Engineer: The target is a leucine-rich repeat domain-containing protein from unclassified Gammaproteobacteria: MLENETLDADLQGCINLALRQQNLSNPSEITVLSCANSEIQTLDNIGLLPRLRFLDVSGNQITNITPLEALPELSGINLANNQIAEIGPLFNLPSLTSVLLEGNGAIPCTQLRLLQQKLEHTFSLPNRCSPQR

The starting nanobody, numbered sequentially like the target, is: EVQLVESGGGLVQPGGSLRLSCAASGYTLFTYDMGWYRQAPGKGREFVAAIYVDGDTKYADSVKGRFTISRDNSKNTVYLQMNSLRAEDTAVYYCAATLYGQPDIDYWGQGTQVTVSS

The two are predicted to dock like this:
Amino acid sequence: MLENETLDADLQGCINLALRQQNLSNPSEITVLSCANSEIQTLDNIGLLPRLRFLDVSGNQITNITPLEALPELSGINLANNQIAEIGPLFNLPSLTSVLLEGNGAIPCTQLRLLQQKLEHTFSLPNRCSPQR
Amino acid sequence: EVQLVESGGGLVQPGGSLRLSCAASGYTLFTYDMGWYRQAPGKGREFVAAIYVDGDTKYADSVKGRFTISRDNSKNTVYLQMNSLRAEDTAVYYCAATLYGQPDIDYWGQGTQVTVSS
Repeated sequence: MLENETLDADLQGCINLALRQQNLSNPSEITVLSCANSEIQTLDNIGLLPRLRFLDVSGNQITNITPLEALPELSGINLANNQIAEIGPLFNLPSLTSVLLEGNGAIPCTQLRLLQQKLEHTFSLPNRCSPQR
Repeated sequence: EVQLVESGGGLVQPGGSLRLSCAASGYTLFTYDMGWYRQAPGKGREFVAAIYVDGDTKYADSVKGRFTISRDNSKNTVYLQMNSLRAEDTAVYYCAATLYGQPDIDYWGQGTQVTVSS
């Protein structure tokens, strides 16, 4: 790990717990990480977990999801109840099939509709984006 | 810790239907493979159905075509729709959670009774 590549302290704590619970010694072996309600502010350097396939970071304080682009195998992510207003990085995730975004009220519905076109039946639009007629 | 609470059990006539729910409080199930198991009096706990994090499902042969497992991650809930119920389906039904990629069940619910009787 390079000295200039720091993880959010709460994210690091979550990773440490995952290593213990999954009986793993190296973060690069982690394929699943559950970090809900953990006061995480940034996903910077999440790419240090290159095999991550499923990530739950719901209920945090995340605004910037660009770091997710470093996760080539990420298949599912729970981003519910964060402070996300832009979801462009999700379109660059080659393995993504499932995403939860409820509780991020600032995301433009036009972006959410484009995401639904990409993910089809695995993504449901939030109620605020449902056409009324 | 994950705490799983089942609901929706009850008394139903043969051929009837019930829908079981399993919800976690204070924790999210998004990264968990979820399953239903059942235990009839005097018998061991047996597998009924599973729904994996990726959405794949698996069923015991005895319930295929009659039971459907589903999940709604936005509601942090897993369901078991039980149709065409038979007396042999009488049991306590348990929800179970296993972290993705792990071999052992991490958490069990307390169970909900299903009784199929005329």

Analyst: All structures and outcomes here are model predictions, plausible but untested by experiment.

Engineer: What do Thr28Asn in CDR1 and Tyr100Ser in CDR3 do to the starting nanobody?

Analyst: The design underperforms in silico. Binder Thr28 hydrogen-bonds to target Asp56, which asparagine only grazes. Binder Tyr100 touches target Val32 and Phe54 and hydrogen-bonds to Arg53, whereas the short serine keeps only Val32. Either loss could matter.

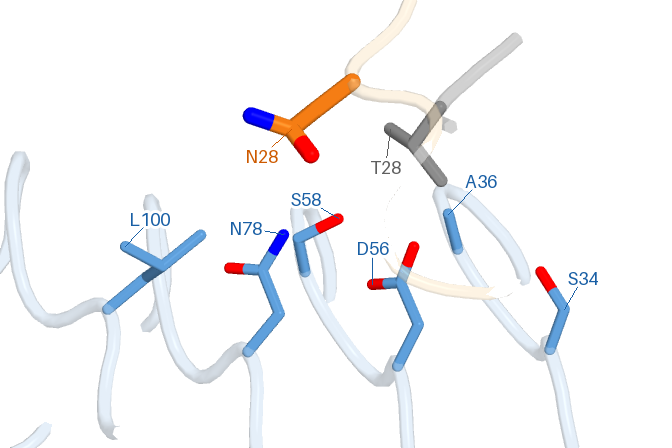
Thr28Asn near target Asp56 and Asn78, with the old side chain gray, the new orange and target residues blue. Dashes in these pictures mark polar contacts in a single prediction; the description keeps to bonds found in a majority of the models.

Engineer: And Tyr27Ser in CDR1 with Leu99Glu in CDR3?

Analyst: It ties with the start, which remains the incumbent. Serine gives up a faint contact with target Ser34, and charged glutamate abandons leucine's packing against target Gln22 and Val32. Binder Tyr100 picks up Gln22, perhaps compensating.

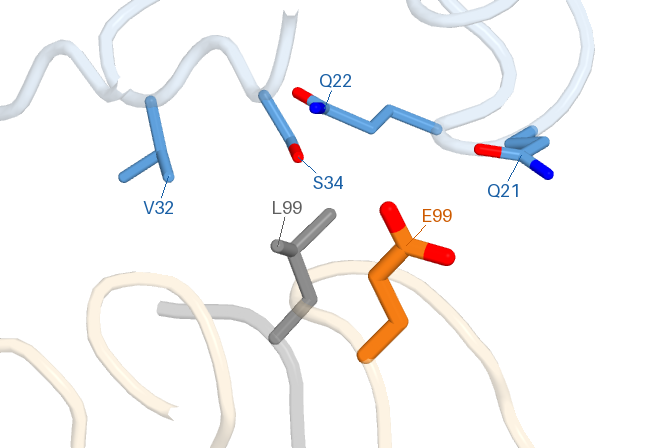
Leu99Glu near target Gln21, Gln22 and Val32.

Engineer: How about Thr28Ser with Leu99Met?

Analyst: This outperforms the start in silico, and both mutations carry forward. Serine keeps the hydrogen bond to target Asp56 and adds one to Asn78, perhaps because its hydroxyl turns more freely without threonine's methyl. Methionine only brushes target Gln21, while binder Thr31 gains a hydrogen bond to target Ser34. Neither mutation can take sole credit.

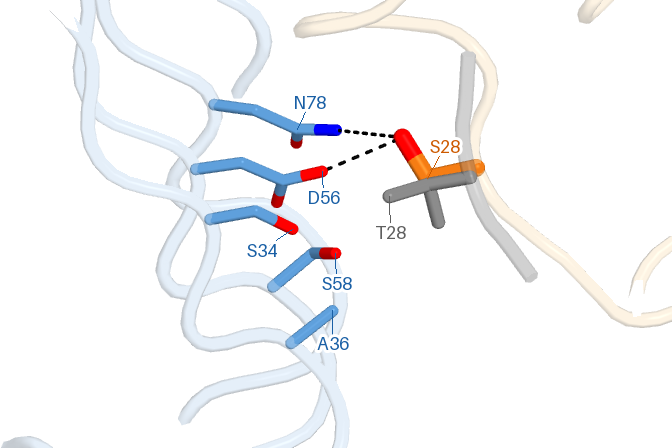
Thr28Ser beside target Asp56 and Asn78.

Engineer: From there, Ser28Gly with Tyr100Leu?

Analyst: It underperforms badly in silico, with no reliable pose. Glycine removes the hydroxyl that bonds to target Asp56 and Asn78. The incumbent's Tyr100 rests against target Gln22 and Val32 and hydrogen-bonds to the target's Thr31, a bond leucine's side chain cannot make.

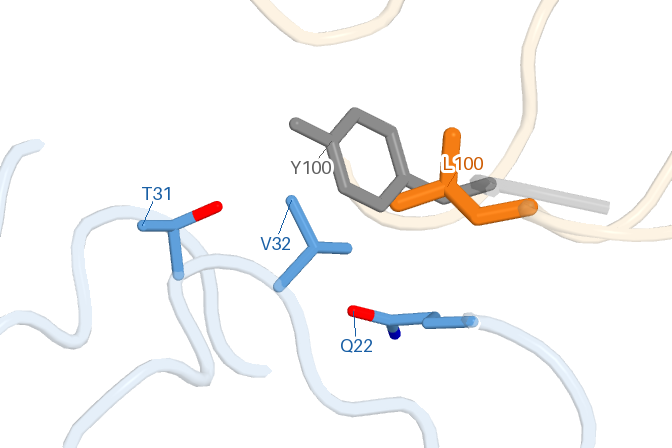
Tyr100Leu near target Gln22, Thr31 and Val32.

Engineer: What about Phe30Leu in CDR1 with Asp54Glu in CDR2?

Analyst: The pair heavily underperforms the incumbent in silico. Binder Phe30 lies across target Leu55, Asp56, Gly76, Ile77, Asn78 and Leu100. The smaller leucine reaches target Phe54 but loses Leu55, Asp56 and Leu100, and binder Ser28's bond to Asp56 goes too. Glutamate keeps aspartate's contact with target Phe54, so suspicion falls on the missing ring.

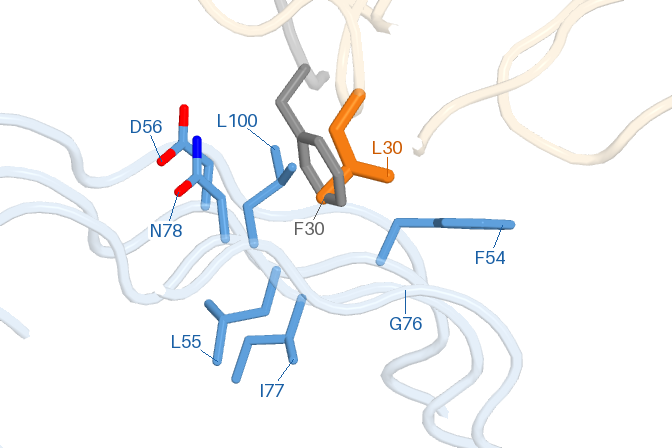
Phe30Leu among target Leu55, Asp56, Ile77 and Leu100.

Engineer: Phe30Thr with Tyr100Ile?

Analyst: In silico it underperforms by a wide margin, and its placement is uncertain. Both aromatic rings give way to smaller, branched side chains that probably cannot cover the same target surface.

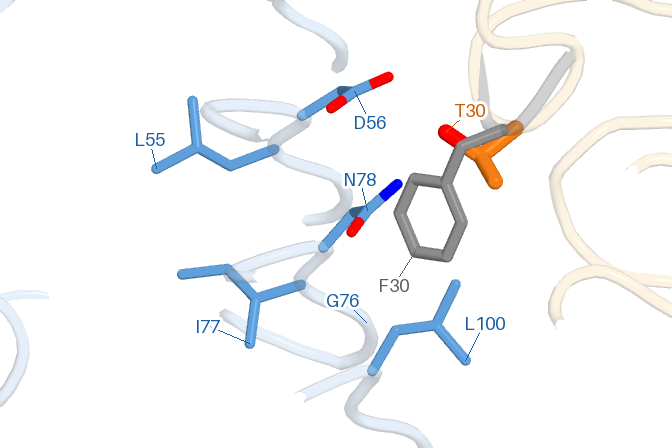
Phe30Thr laid onto the incumbent's pose, near target Leu55, Gly76 and Ile77.

Engineer: And Phe30Asn with Tyr100Gln?

Analyst: It underperforms severely in silico, again without a trustworthy pose. Amides offer hydrogen bonds but are probably poor substitutes for rings against target Leu55, Ile77 and Val32.

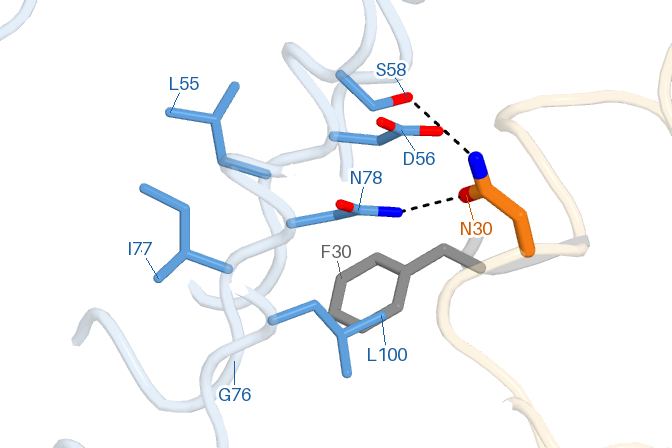
Phe30Asn near target Leu55, Asp56 and Ile77.

Engineer: What happens with Gly101Ala and Gln102Leu in CDR3?

Analyst: The design strongly underperforms in silico. Binder Gly101 skims target Gln21 and Gln22, and Gln102 hydrogen-bonds to Gln21's backbone. Neither replacement holds a contact, and binder Tyr100 loses target Thr31 and Val32. The loop may need glycine's flexibility.

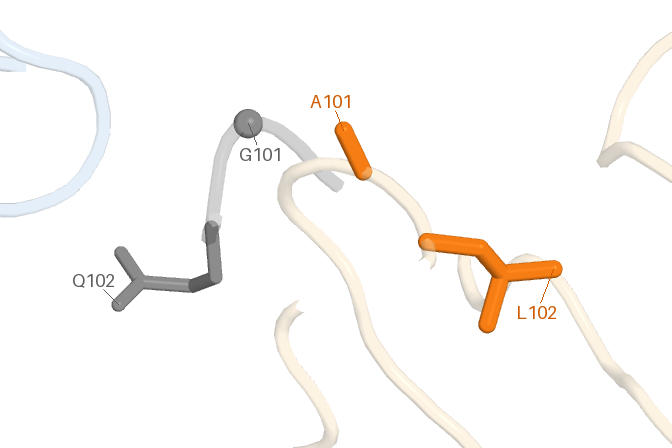
Gln102Leu and Gly101Ala, with the old binder laid onto the new pose and no target residue close enough to draw.

Engineer: Thr31Asp in CDR1 with Asp54Asn?

Analyst: That underperforms sharply in silico and yields no dependable pose. Binder Thr31 sits against target Val32 and hydrogen-bonds to Ser34. Aspartate would put negative charge near target Asp56, a plausible penalty, though the amide replacing binder Asp54 beside target Phe54 could contribute.

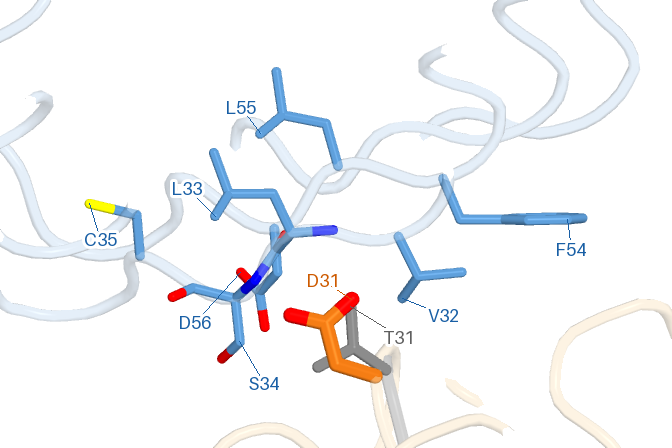
Thr31Asp laid onto the incumbent's pose, near target Val32, Ser34 and Asp56.

Engineer: How do Met99Ser and Gln102Asp fare?

Analyst: They match the incumbent in silico, so neither is kept. Both new residues touch target Gln21 lightly. Gln102's hydrogen bond to its backbone disappears, as does binder Tyr100's to target Thr31, suggesting that neither bond is essential.

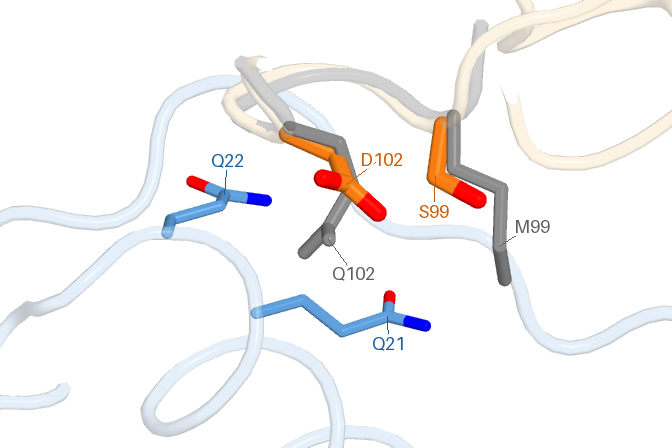
Gln102Asp and Met99Ser near target Gln21 and Gln22.

Engineer: Tyr100Asn with Gly101Leu?

Analyst: This greatly underperforms in silico, leaving the pose unresolved. Asparagine probably cannot span target Gln22 and Val32 as tyrosine does, and leucine adds bulk where the loop passes close to target Gln21 and Gln22.

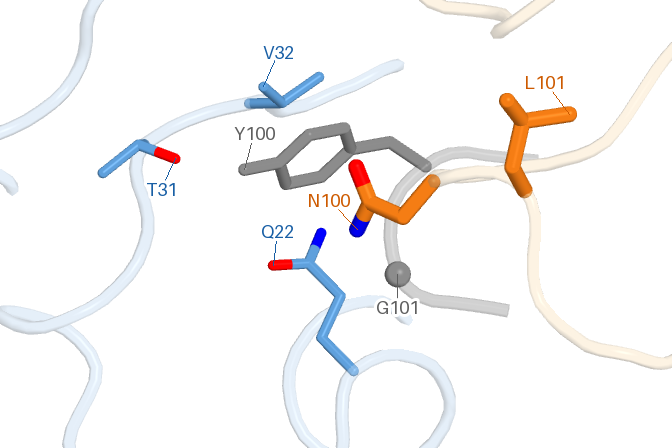
Tyr100Asn and Gly101Leu near target Gln22, Thr31 and Val32.

Engineer: And Thr31Ser with Gly101Leu?

Analyst: It too underperforms badly in silico, with no credible pose. Serine retains a hydroxyl for target Ser34 but lacks a methyl that may help against Val32. Gly101Leu, shared with the previous design, could account for the drop by itself.

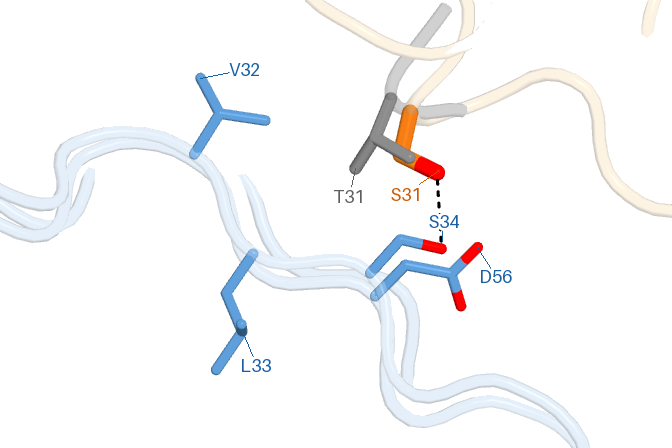
Thr31Ser near target Val32, Ser34 and Asp56.

Engineer: What about Thr31Ile with Val53Ala in CDR2?

Analyst: In silico, the pair underperforms substantially. Isoleucine still touches target Val32 and Ser34 and adds Phe54, but cannot hydrogen-bond to Ser34. Alanine, like valine, meets target Phe54. Binder Ser28 and Phe30 both lose target Asp56, suggesting that CDR1 sits less snugly.

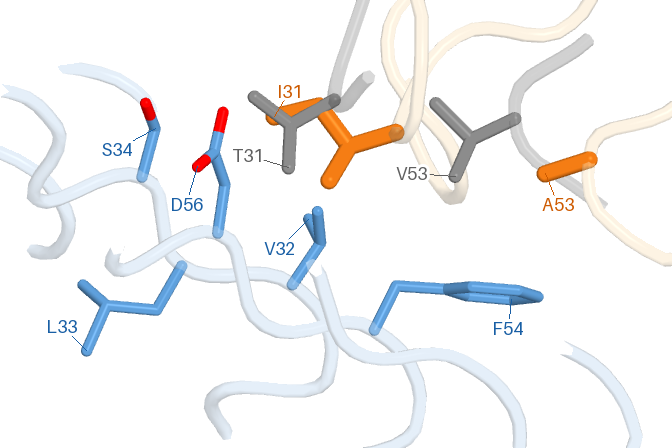
Thr31Ile and Val53Ala near target Val32, Ser34 and Phe54.

Engineer: Phe30Leu with Gly101Ala?

Analyst: It underperforms in silico, though less than the earlier designs carrying either mutation, a difference the contacts don't explain. The pose shifts, and leucine reaches only target Phe54, Gly76 and Ile77. Alanine loses glycine's light contacts, and binder Ser28 again loses its bond to target Asp56.

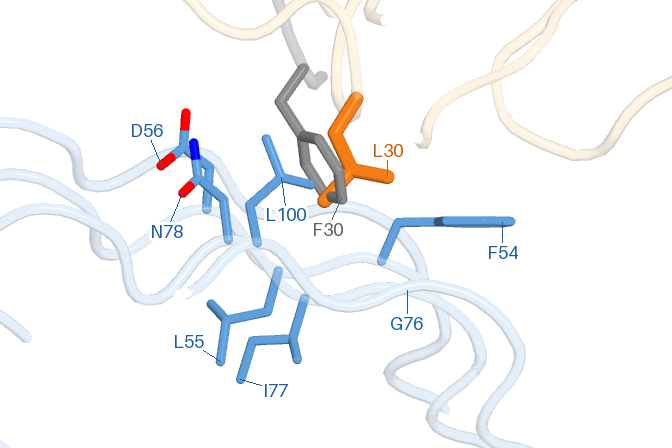
Phe30Leu near target Phe54, Gly76 and Ile77.

Engineer: Ser28Thr with Gly101Phe?

Analyst: The design underperforms by a lot in silico. Threonine bonds to target Asp56 but not Asn78. Phenylalanine merely grazes target Thr31, while binder Thr31 and Tyr100 lose their hydrogen bonds. Since the start tolerates Thr28, bulk at binder position 101 seems the likelier cause.

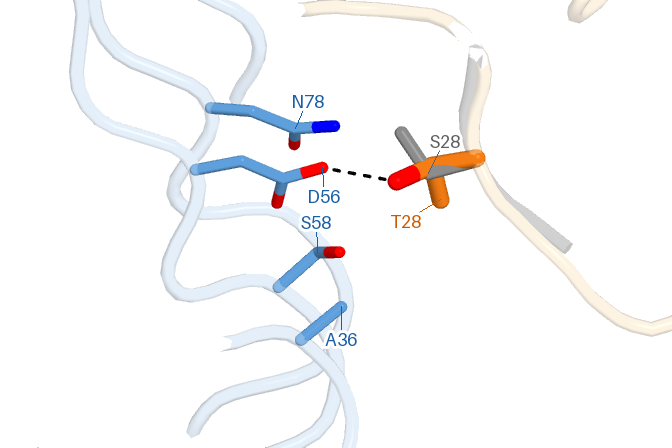
Ser28Thr beside target Asp56 and Asn78.

Engineer: Thr31Leu with Tyr100Arg?

Analyst: It markedly underperforms in silico, and no convincing pose emerges. Leucine has no hydroxyl for target Ser34. Arginine replaces the ring against target Val32 with a flexible, charged chain that target Arg53 might repel.

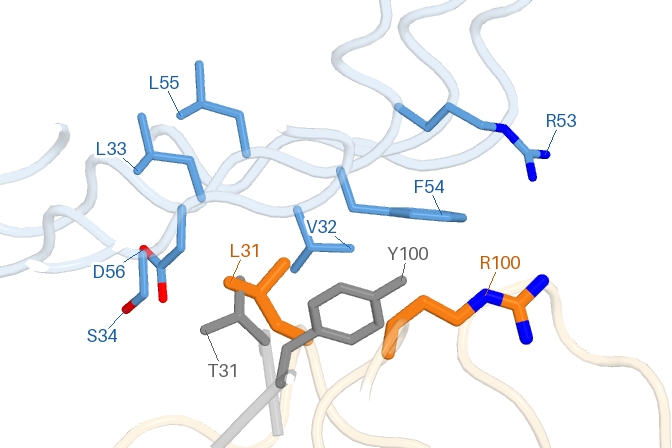
Thr31Leu and Tyr100Arg near target Val32, Ser34 and Arg53.

Engineer: What do Asp54Tyr and Gln102Ser do?

Analyst: Together they outperform the incumbent in silico, and both are kept. Binder Asp54 touches only target Phe54, whereas tyrosine lies against Arg53 and Phe54 and takes over the hydrogen bond to target Thr31 from binder Tyr100. An aromatic ring suits both arginine and phenylalanine as neighbours. Serine just brushes target Gln21, and binder Tyr27 gains a hydrogen bond to target Ala36's backbone. Tyr54 is the likelier contributor, though it is never tried alone.

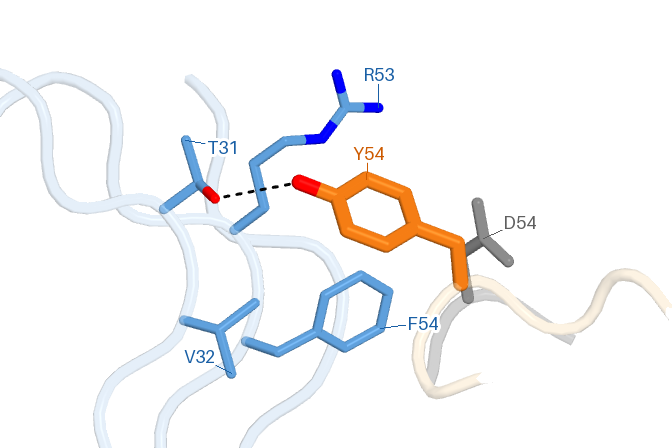
Asp54Tyr beside target Thr31, Arg53 and Phe54.

Engineer: Which design is best overall?

Analyst: That one, carrying Thr28Ser, Asp54Tyr, Leu99Met and Gln102Ser. It far outperforms the start in silico, with a confidently predicted interface: EVQLVESGGGLVQPGGSLRLSCAASGYSLFTYDMGWYRQAPGKGREFVAAIYVYGDTKYADSVKGRFTISRDNSKNTVYLQMNSLRAEDTAVYYCAATMYGSPDIDYWGQGTQVTVSS

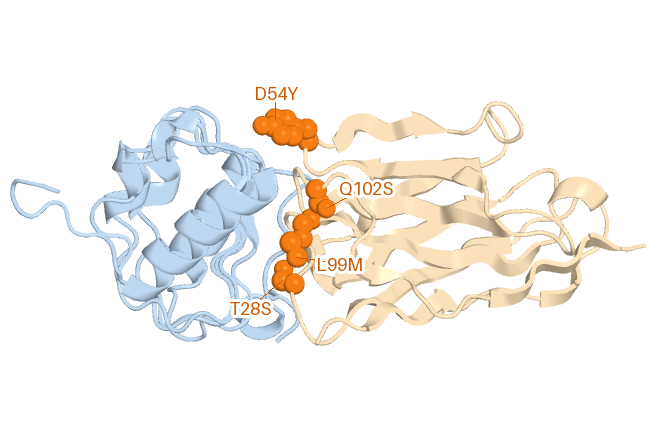
The final complex, with the target pale blue, the binder pale orange and side chains differing from the start as orange spheres.

Engineer: So what does this target want from a binder?

Analyst: The predictions favor CDR1 seated on the target's strands, with a small hydroxyl at binder position 28 for target Asp56 and Asn78, phenylalanine at 30 over the patch around Leu55 and Ile77, and threonine at 31 for Val32 and Ser34. They also favor binder Tyr54 against target Arg53 and Phe54, Tyr100 against target Gln22 and Val32, and glycine at 101. Binder positions 99 and 102 appear more forgiving and accept small polar residues.

Because the mutations come in pairs, each preference is an inference. Still, the predictions argue against removing the rings at binder positions 30 and 100, dropping the hydroxyls at 28 and 31, or adding a side chain at 101.